Biochemist: The target is the HTH-type transcriptional repressor NicS C-terminal domain-containing protein from Hyphomonadaceae.
Target sequence: MFEVLDKAIDLDTAGVPPIDGLEGFKDLLRRYIRHCAANPDHARIMVSEAMIGGERLQWIVDNFLIPRRDAIAQRLVRASTLEQLPDLNPLSFLYITTSVCQMPFVLAHEVQALFGIDVRKPEIVDAHIESVLNLFFQYRAD
Starting nanobody, numbered sequentially from its first residue: EVQLVESGGGVVQPGGSLRLSCVASRIDFENAYMAWYRQTPGNQRDWLATIFTNGSALYADSVKGRFTVSRDNAKNTVYLQMNSLRPEDTALYYCRDFFRQYWGQGTLVTVSS

Computed backbone of the complex, before any changes:
Amino acid sequence: MFEVLDKAIDLDTAGVPPIDGLEGFKDLLRRYIRHCAANPDHARIMVSEAMIGGERLQWIVDNFLIPRRDAIAQRLVRASTLEQLPDLNPLSFLYITTSVCQMPFVLAHEVQALFGIDVRKPEIVDAHIESVLNLFFQYRAD
Amino acid sequence: EVQLVESGGGVVQPGGSLRLSCVASRIDFENAYMAWYRQTPGNQRDWLATIFTNGSALYADSVKGRFTVSRDNAKNTVYLQMNSLRPEDTALYYCRDFFRQYWGQGTLVTVSS
């Protein structure tokens, strides 16, 4: 989570302040999903350590997550308070967002074994991005 | 159980000021992201501001420049200083931990001439 979020944050802030508004959050989601597709091992390690617990997780928390906690919360506040979104539980919004962005690529071996689909192919990533954006923001024909 | 007690509401003329207080108990206040919301009848609660653990804050556009959130960790208290009040600021005002979804009674602010 830390490295994946850190990379998405770096891409989002290249040359501009943190993006306010709907289009900024959409762009953050696109960049984050593409990053997760290209680099699934970081999220795999983080999910694995979070499930196991213990000294390695505590080290990750103390050295990477806590120092970045306010920055993560600020992005979450900006995103979850967008007028175009319903009033969502912020903690749920955080984990819904990170899960839809990470989990297909974390579980890519399962997807391949069950469905014969390589989720990391560019056209599959683009279709996933479109589906996530549609889920959050609902397509309008007008 | 977490408890939140908002206070400081009242009746004020347009252009006036009020300072709201919220005392939180049974939370890890110094590590909490405290937030202010308001609600008018028949509408959902609107987010106004969140104050972070380092004292920085984010504001909704409707109140930016007029409202200031601050915190006193020693008193487990978050404040909302409301300046240049307008009739549309009339509402029931709530605080909470941003990440915890439960609500107290709120404090009523009425802005009328």
Every structure and every binding outcome we discuss is computed; nothing here has been measured. With respect to the target, is the F98→W, Q101→R variant, both changes in CDR3, predicted to improve on the starting design?

Structural biologist: No, it is predicted to be a large step backward, so the start remains the best design so far. There, F98 lies against the target's V77, T81 and P90, and Q101 touches its N89. With W98 and R101 the model finds no dependable placement, so no new contacts can be read. The larger ring and the added charge may both fit poorly, but the pair cannot be separated.

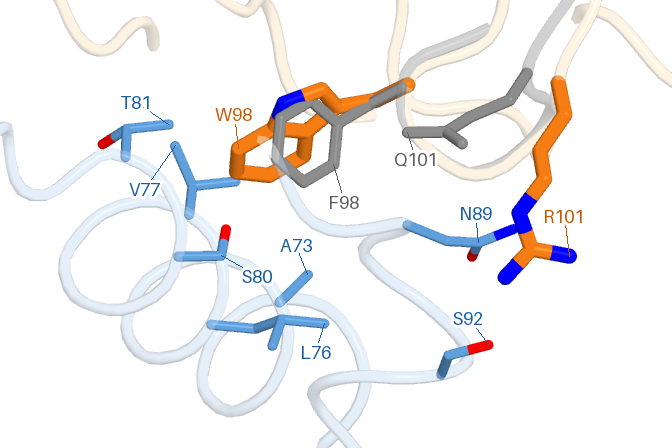
Binder changes F98→W and Q101→R laid onto the earlier design's pose, old side chains gray, new ones orange, and target residues including V77, T81 and N89 blue. Each close-up shows one of several predicted models, with close polar atoms joined by dashes; the text counts only contacts that most of the models share.

Biochemist: I'm tempted to drop F52→W with L58→Y, both in CDR2, from the panel. Would that mean missing a better binder?

Structural biologist: No, drop it; predicted binding falls far below the starting design, which stays in place. F52 rests on the target's A73, Q74 and V77, and L58 on Q74, V77 and R78. The variant has no trustworthy pose. Both replacements are bulkier, so crowding is a plausible cause, though neither change was tested alone.

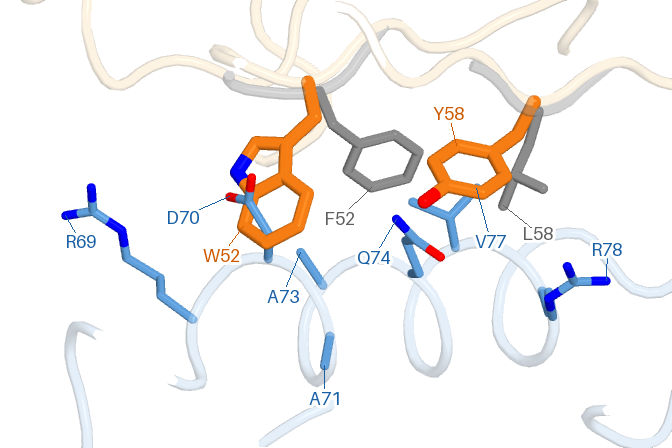
Binder changes F52→W and L58→Y laid onto the earlier design's pose, near target residues A73, Q74, V77 and R78.

Biochemist: Statement: F52→L in CDR2 with F99→M in CDR3 would impair recognition of the target. True?

Structural biologist: Not true; recognition is predicted to improve, and both changes carry forward. L52 now touches the target's D70 and Q74 rather than A73, Q74 and V77. M99 keeps L76 and L91 but gives up P90. Elsewhere, N54 gains an H-bond to D70 and R96 meets P90, while Y33 loses H-bonds to R69 and D70, and Q101 loses N89. Perhaps the smaller, non-aromatic side chains let the loops settle differently, but the mixed contacts don't settle it.

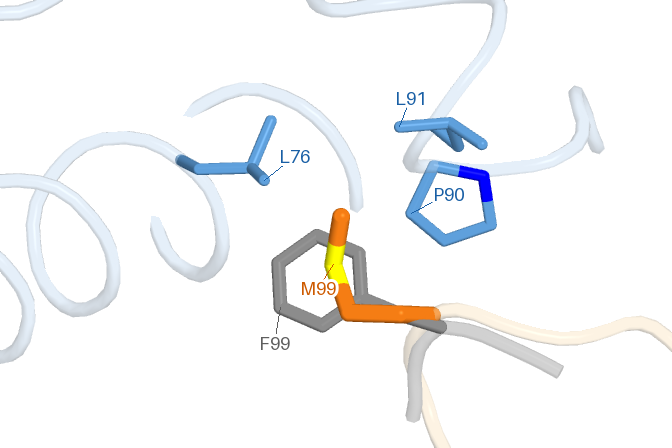
Binder change F99→M, with target residues L76, P90 and L91.

Biochemist: With respect to the target, is Q101→N, a one-carbon shortening in CDR3, predicted to beat the best design so far?

Structural biologist: Yes, it is a predicted improvement, and N101 is kept. The residue itself does little: Q101 grazes the target's N89, and N101 grazes N89 and P90. The clearer difference is nearby, where the binder's R96 forms a salt bridge with the target's D87. That attraction between opposite charges may account for the gain.

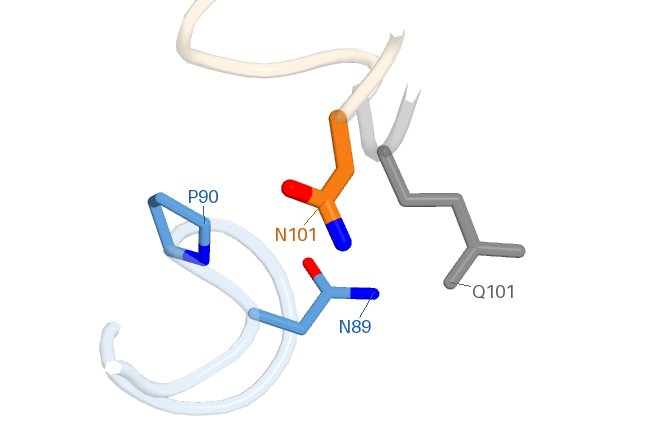
Binder change Q101→N, with target residues N89 and P90.

Biochemist: I'm tempted to drop F98→R with N101→D, again in CDR3. Would we miss a better binder?

Structural biologist: No, drop it; binding is predicted to decline sharply, and the best design so far is unchanged. R98 does find partners: a salt bridge with the target's D87, an H-bond to the backbone of L88, and contact with P90. But F98's contacts with V77 and T81 disappear, D101 holds nothing steadily, R96 leaves P90 and M99 leaves L76. Probably the new charge pair doesn't repay the lost nonpolar contact, though the two changes came together.

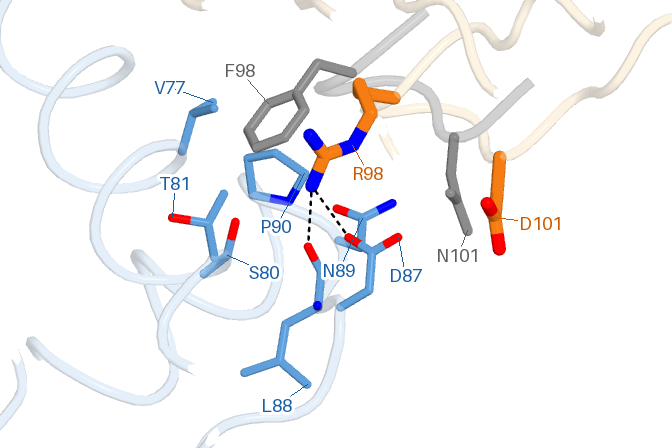
Binder changes F98→R and N101→D, with target residues including V77, T81, D87, L88 and P90.

Biochemist: Statement: N31→V in CDR1 with L52→D in CDR2 would impair recognition. True?

Structural biologist: True; recognition is predicted to be badly impaired, so neither change is kept. N31 H-bonds to the target's R69, and L52 touches D70 and Q74. The variant cannot be placed with confidence. Valine's side chain cannot H-bond, and D52 would bring a negative charge toward the negative D70; either could contribute.

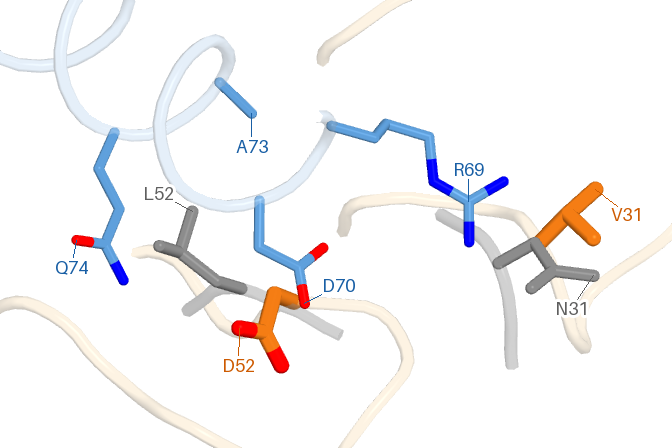
Binder changes N31→V and L52→D, with target residues R69, D70, A73 and Q74.

Biochemist: With respect to the target, is Y33→A, which cuts a CDR1 tyrosine back to a methyl group, predicted to be an improvement?

Structural biologist: No, it is a large predicted step backward, and Y33 stays. Y33's side chain H-bonds to the backbone of the target's R69 and lies against A73; A33 makes no lasting contact. N31 now touches R69 and T53 gains a backbone H-bond to D70, but R96 loses its salt bridge with D87 and F98 loses T81. Alanine has neither the ring nor the hydroxyl, which likely explains much of the drop.

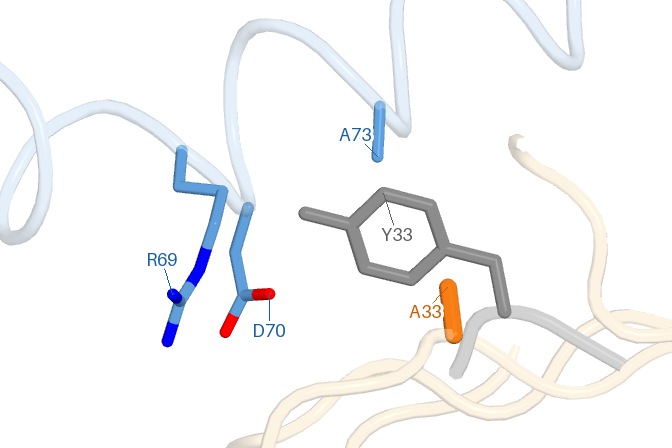
Binder change Y33→A, with target residues R69, D70 and A73.

Biochemist: I'm tempted to drop T50→M with T53→I, both in CDR2. Would that cost us a better binder?

Structural biologist: Yes, keep it; it is predicted to bind better, and both changes carry forward. T50 touches the target's V77, whereas M50 reaches A73 as well. T53's H-bond to D70 gives way to I53's backbone H-bond to D70, plus contact with R69. Y33 also engages D70 and W47 reaches R78, while L58 loses V77 and F98 loses T81. The added nonpolar surface probably helps, but the credit can't be divided between the two.

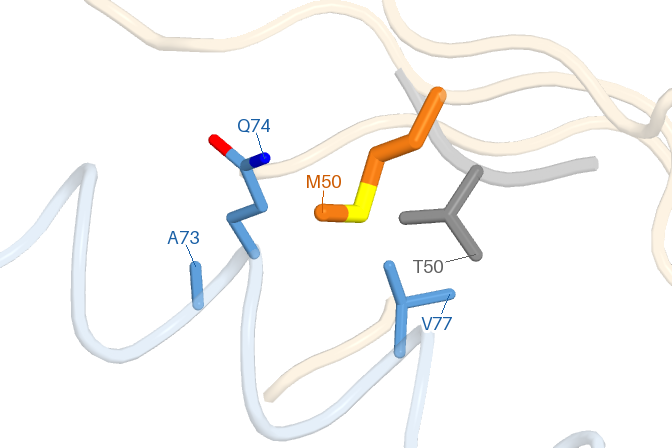
Binder change T50→M, with target residues A73, Q74 and V77.

Biochemist: Statement: M99→W, a much larger CDR3 side chain, would impair recognition. True?

Structural biologist: True; recognition is predicted to be impaired, plainly rather than drastically, so M99 stays. M99 touches the target's L76 and L91; W99 touches I72, A73, L76, P90, L91 and L94. Meanwhile Y33 trades its H-bond to R69's backbone for one to R69 itself, and N54 loses its backbone H-bond to D70. Perhaps fitting the larger ring disturbs those polar contacts.

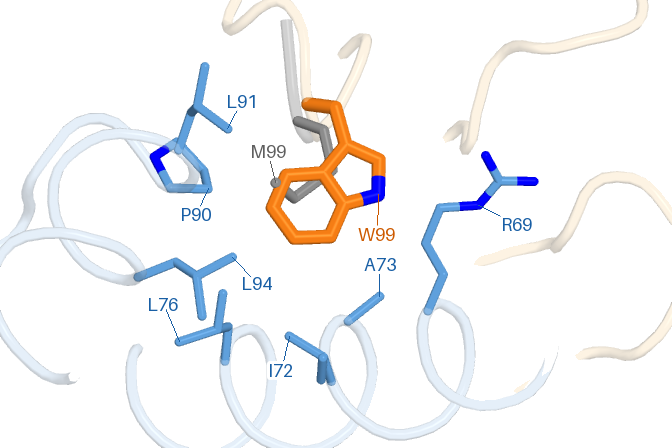
Binder change M99→W, with target residues including I72, L76, P90, L91 and L94.

Biochemist: With respect to the target, is Y33→V in CDR1 predicted to improve on the best design so far?

Structural biologist: No, it falls far behind in the predictions, and Y33 is retained. In the best design so far, Y33 H-bonds to D70 and to the backbone of R69 and D70, and lies against R69, D70 and A73. With V33 the model settles on no reliable pose. Valine is nonpolar but has no ring or hydroxyl, so it probably cannot stand in for tyrosine.

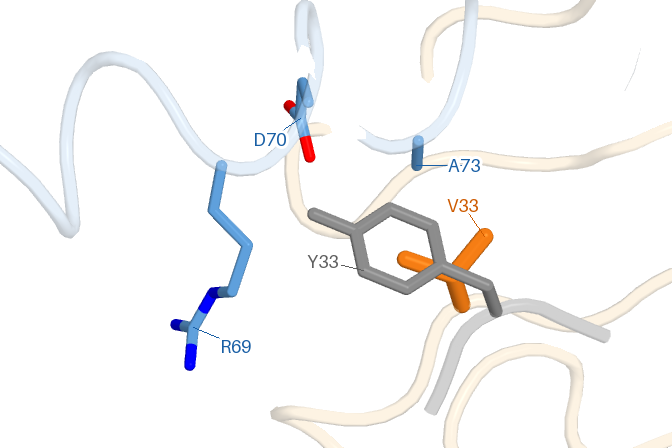
Binder change Y33→V, with target residues R69, D70 and A73.

Biochemist: I'm tempted to drop Y33→W in CDR1 with M99→E in CDR3. Is there a better binder to miss?

Structural biologist: No, drop it; predicted binding is far weaker, and nothing carries forward. The placement is again too uncertain to read contacts for W33 or E99. E99 would put a charge where M99 meets the target's nonpolar L76 and L91, a likely penalty, but the share due to W33 is unknown.

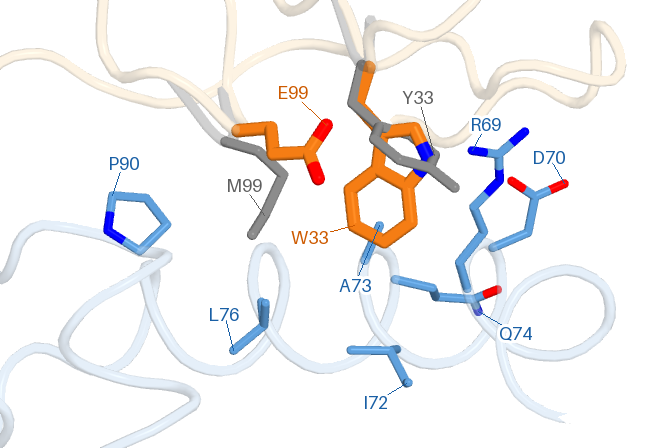
Binder changes Y33→W and M99→E laid onto the earlier design's pose, near target residues R69, D70, L76 and P90.

Biochemist: Statement: N54→S, a smaller polar residue in CDR2, would impair recognition. True?

Structural biologist: Not true; recognition is predicted to hold steady, and with no gain N54 stays. S54 keeps both the backbone H-bond and the other H-bond to the target's D70, losing only N54's closer packing there. Serine is also small and polar, which fits the even result.

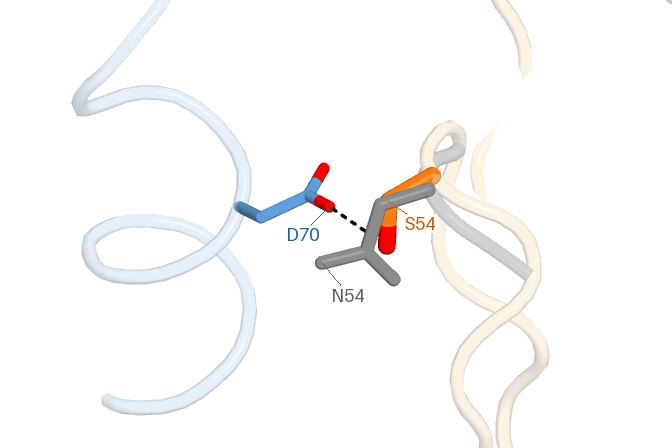
Binder change N54→S, with target residue D70.

Biochemist: With respect to the target, is Y59→F, which removes a hydroxyl in CDR2, predicted to be an improvement?

Structural biologist: No, the two are predicted to be roughly equal, so Y59 remains. Its one listed contact is a backbone H-bond to the target's R78, and F59 makes the same one. The lost hydroxyl had no recorded role at the interface, consistent with the small effect.

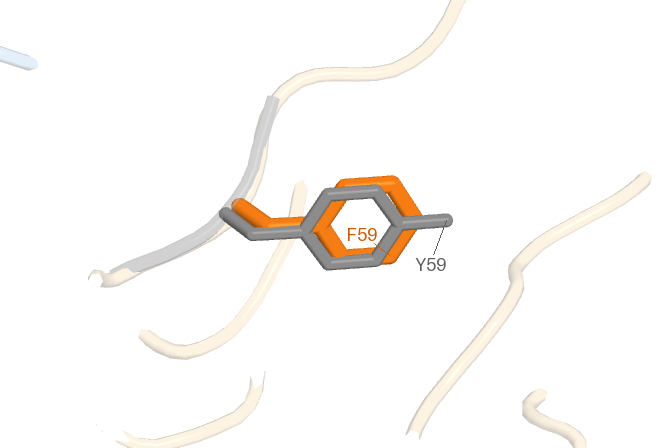
Binder change Y59→F, with no target residue close enough to be drawn.

Biochemist: I'm tempted to drop L58→I in CDR2 with M99→W in CDR3. Would that lose a better binder?

Structural biologist: No, it is predicted to bind about the same, and the best design so far stands. I58 keeps L58's contact with the target's Q74. W99 again spreads over I72, A73, L76, P90, L91 and L94, while Y33 loses its H-bond to R69's backbone. W99 alone was predicted to be worse; the contacts don't show clearly why this pair holds level.

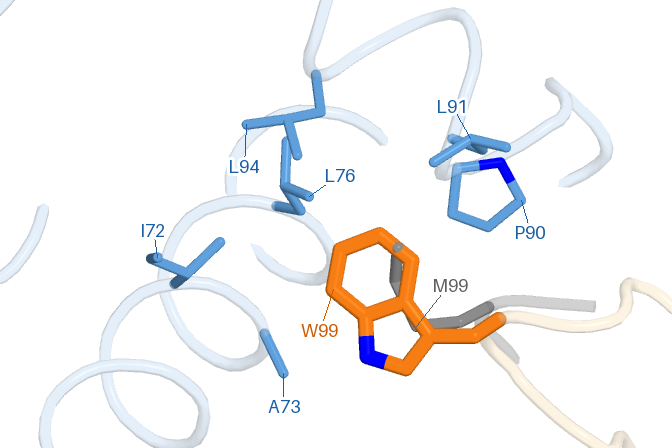
Binder change M99→W, with target residues I72, A73, L76, P90, L91 and L94.

Biochemist: Statement: N54→K with L58→I, both in CDR2, would impair recognition. True?

Structural biologist: True; a large predicted loss, and neither change is kept. The binder adopts a different pose. N54's H-bonds to the target's D70 are gone; K54 instead touches T81 and D87 and H-bonds to the backbone of L82 and L85, while I58 moves to N89. Lysine's positive charge may be drawn to the negative D87, but L58→I was never tested alone.

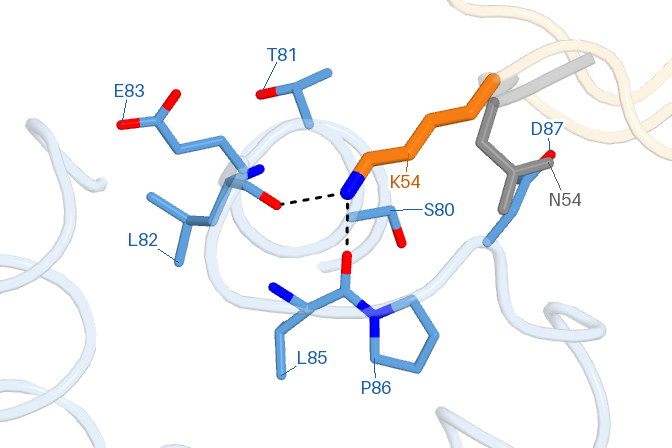
Binder change N54→K, the old binder laid onto the new pose, with target residues including T81, L82, L85 and D87.

Biochemist: Which design finishes best, and what does it carry?

Structural biologist: The T50→M, T53→I variant, which also holds F52→L, F99→M and Q101→N. It is predicted to be far better than the start.
Final sequence: EVQLVESGGGVVQPGGSLRLSCVASRIDFENAYMAWYRQTPGNQRDWLAMILINGSALYADSVKGRFTVSRDNAKNTVYLQMNSLRPEDTALYYCRDFMRNYWGQGTLVTVSS

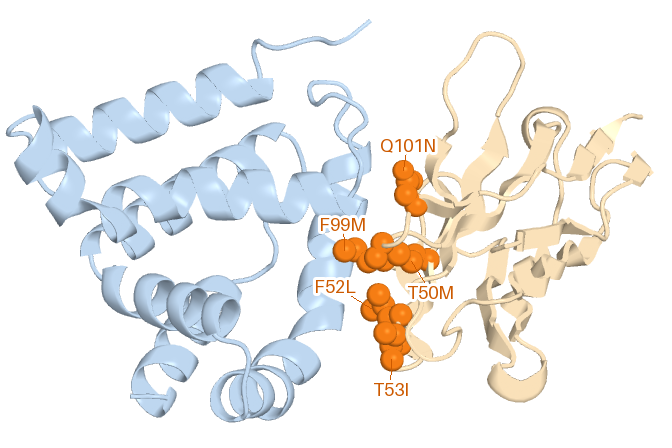
The whole final complex, target pale blue and binder pale orange, with the side chains that differ from the start as orange spheres.

Biochemist: So what does this target want from a binder?

Structural biologist: The predictions favor a polar anchor beside a nonpolar patch. At the target's R69 and D70, keep Y33: alanine and valine each fail alone, and tryptophan fails alongside M99→E. N31 offers R69 an H-bond; its valine replacement was tested only with L52→D. Position 54 suits a small polar residue, asparagine or serine, while lysine came with a changed pose.

Around A73, L76, V77, P90 and L91, nonpolar side chains are favored: M50, F98 and M99, with I53 and L52 nearer R69 and D70. Keep F98, since tryptophan and arginine both appear in failing pairs. At 99, tryptophan's extra contacts bring no predicted gain. Position 58 accepts leucine, and isoleucine at least alongside W99; position 59 tolerates losing its hydroxyl. N101 is preferred over glutamine, though its own contacts are slight.

Avoid putting charge into the nonpolar patch or acid near D70, and be wary of extra bulk in CDR2. Those cautions rest largely on paired changes, so they are leads rather than rules.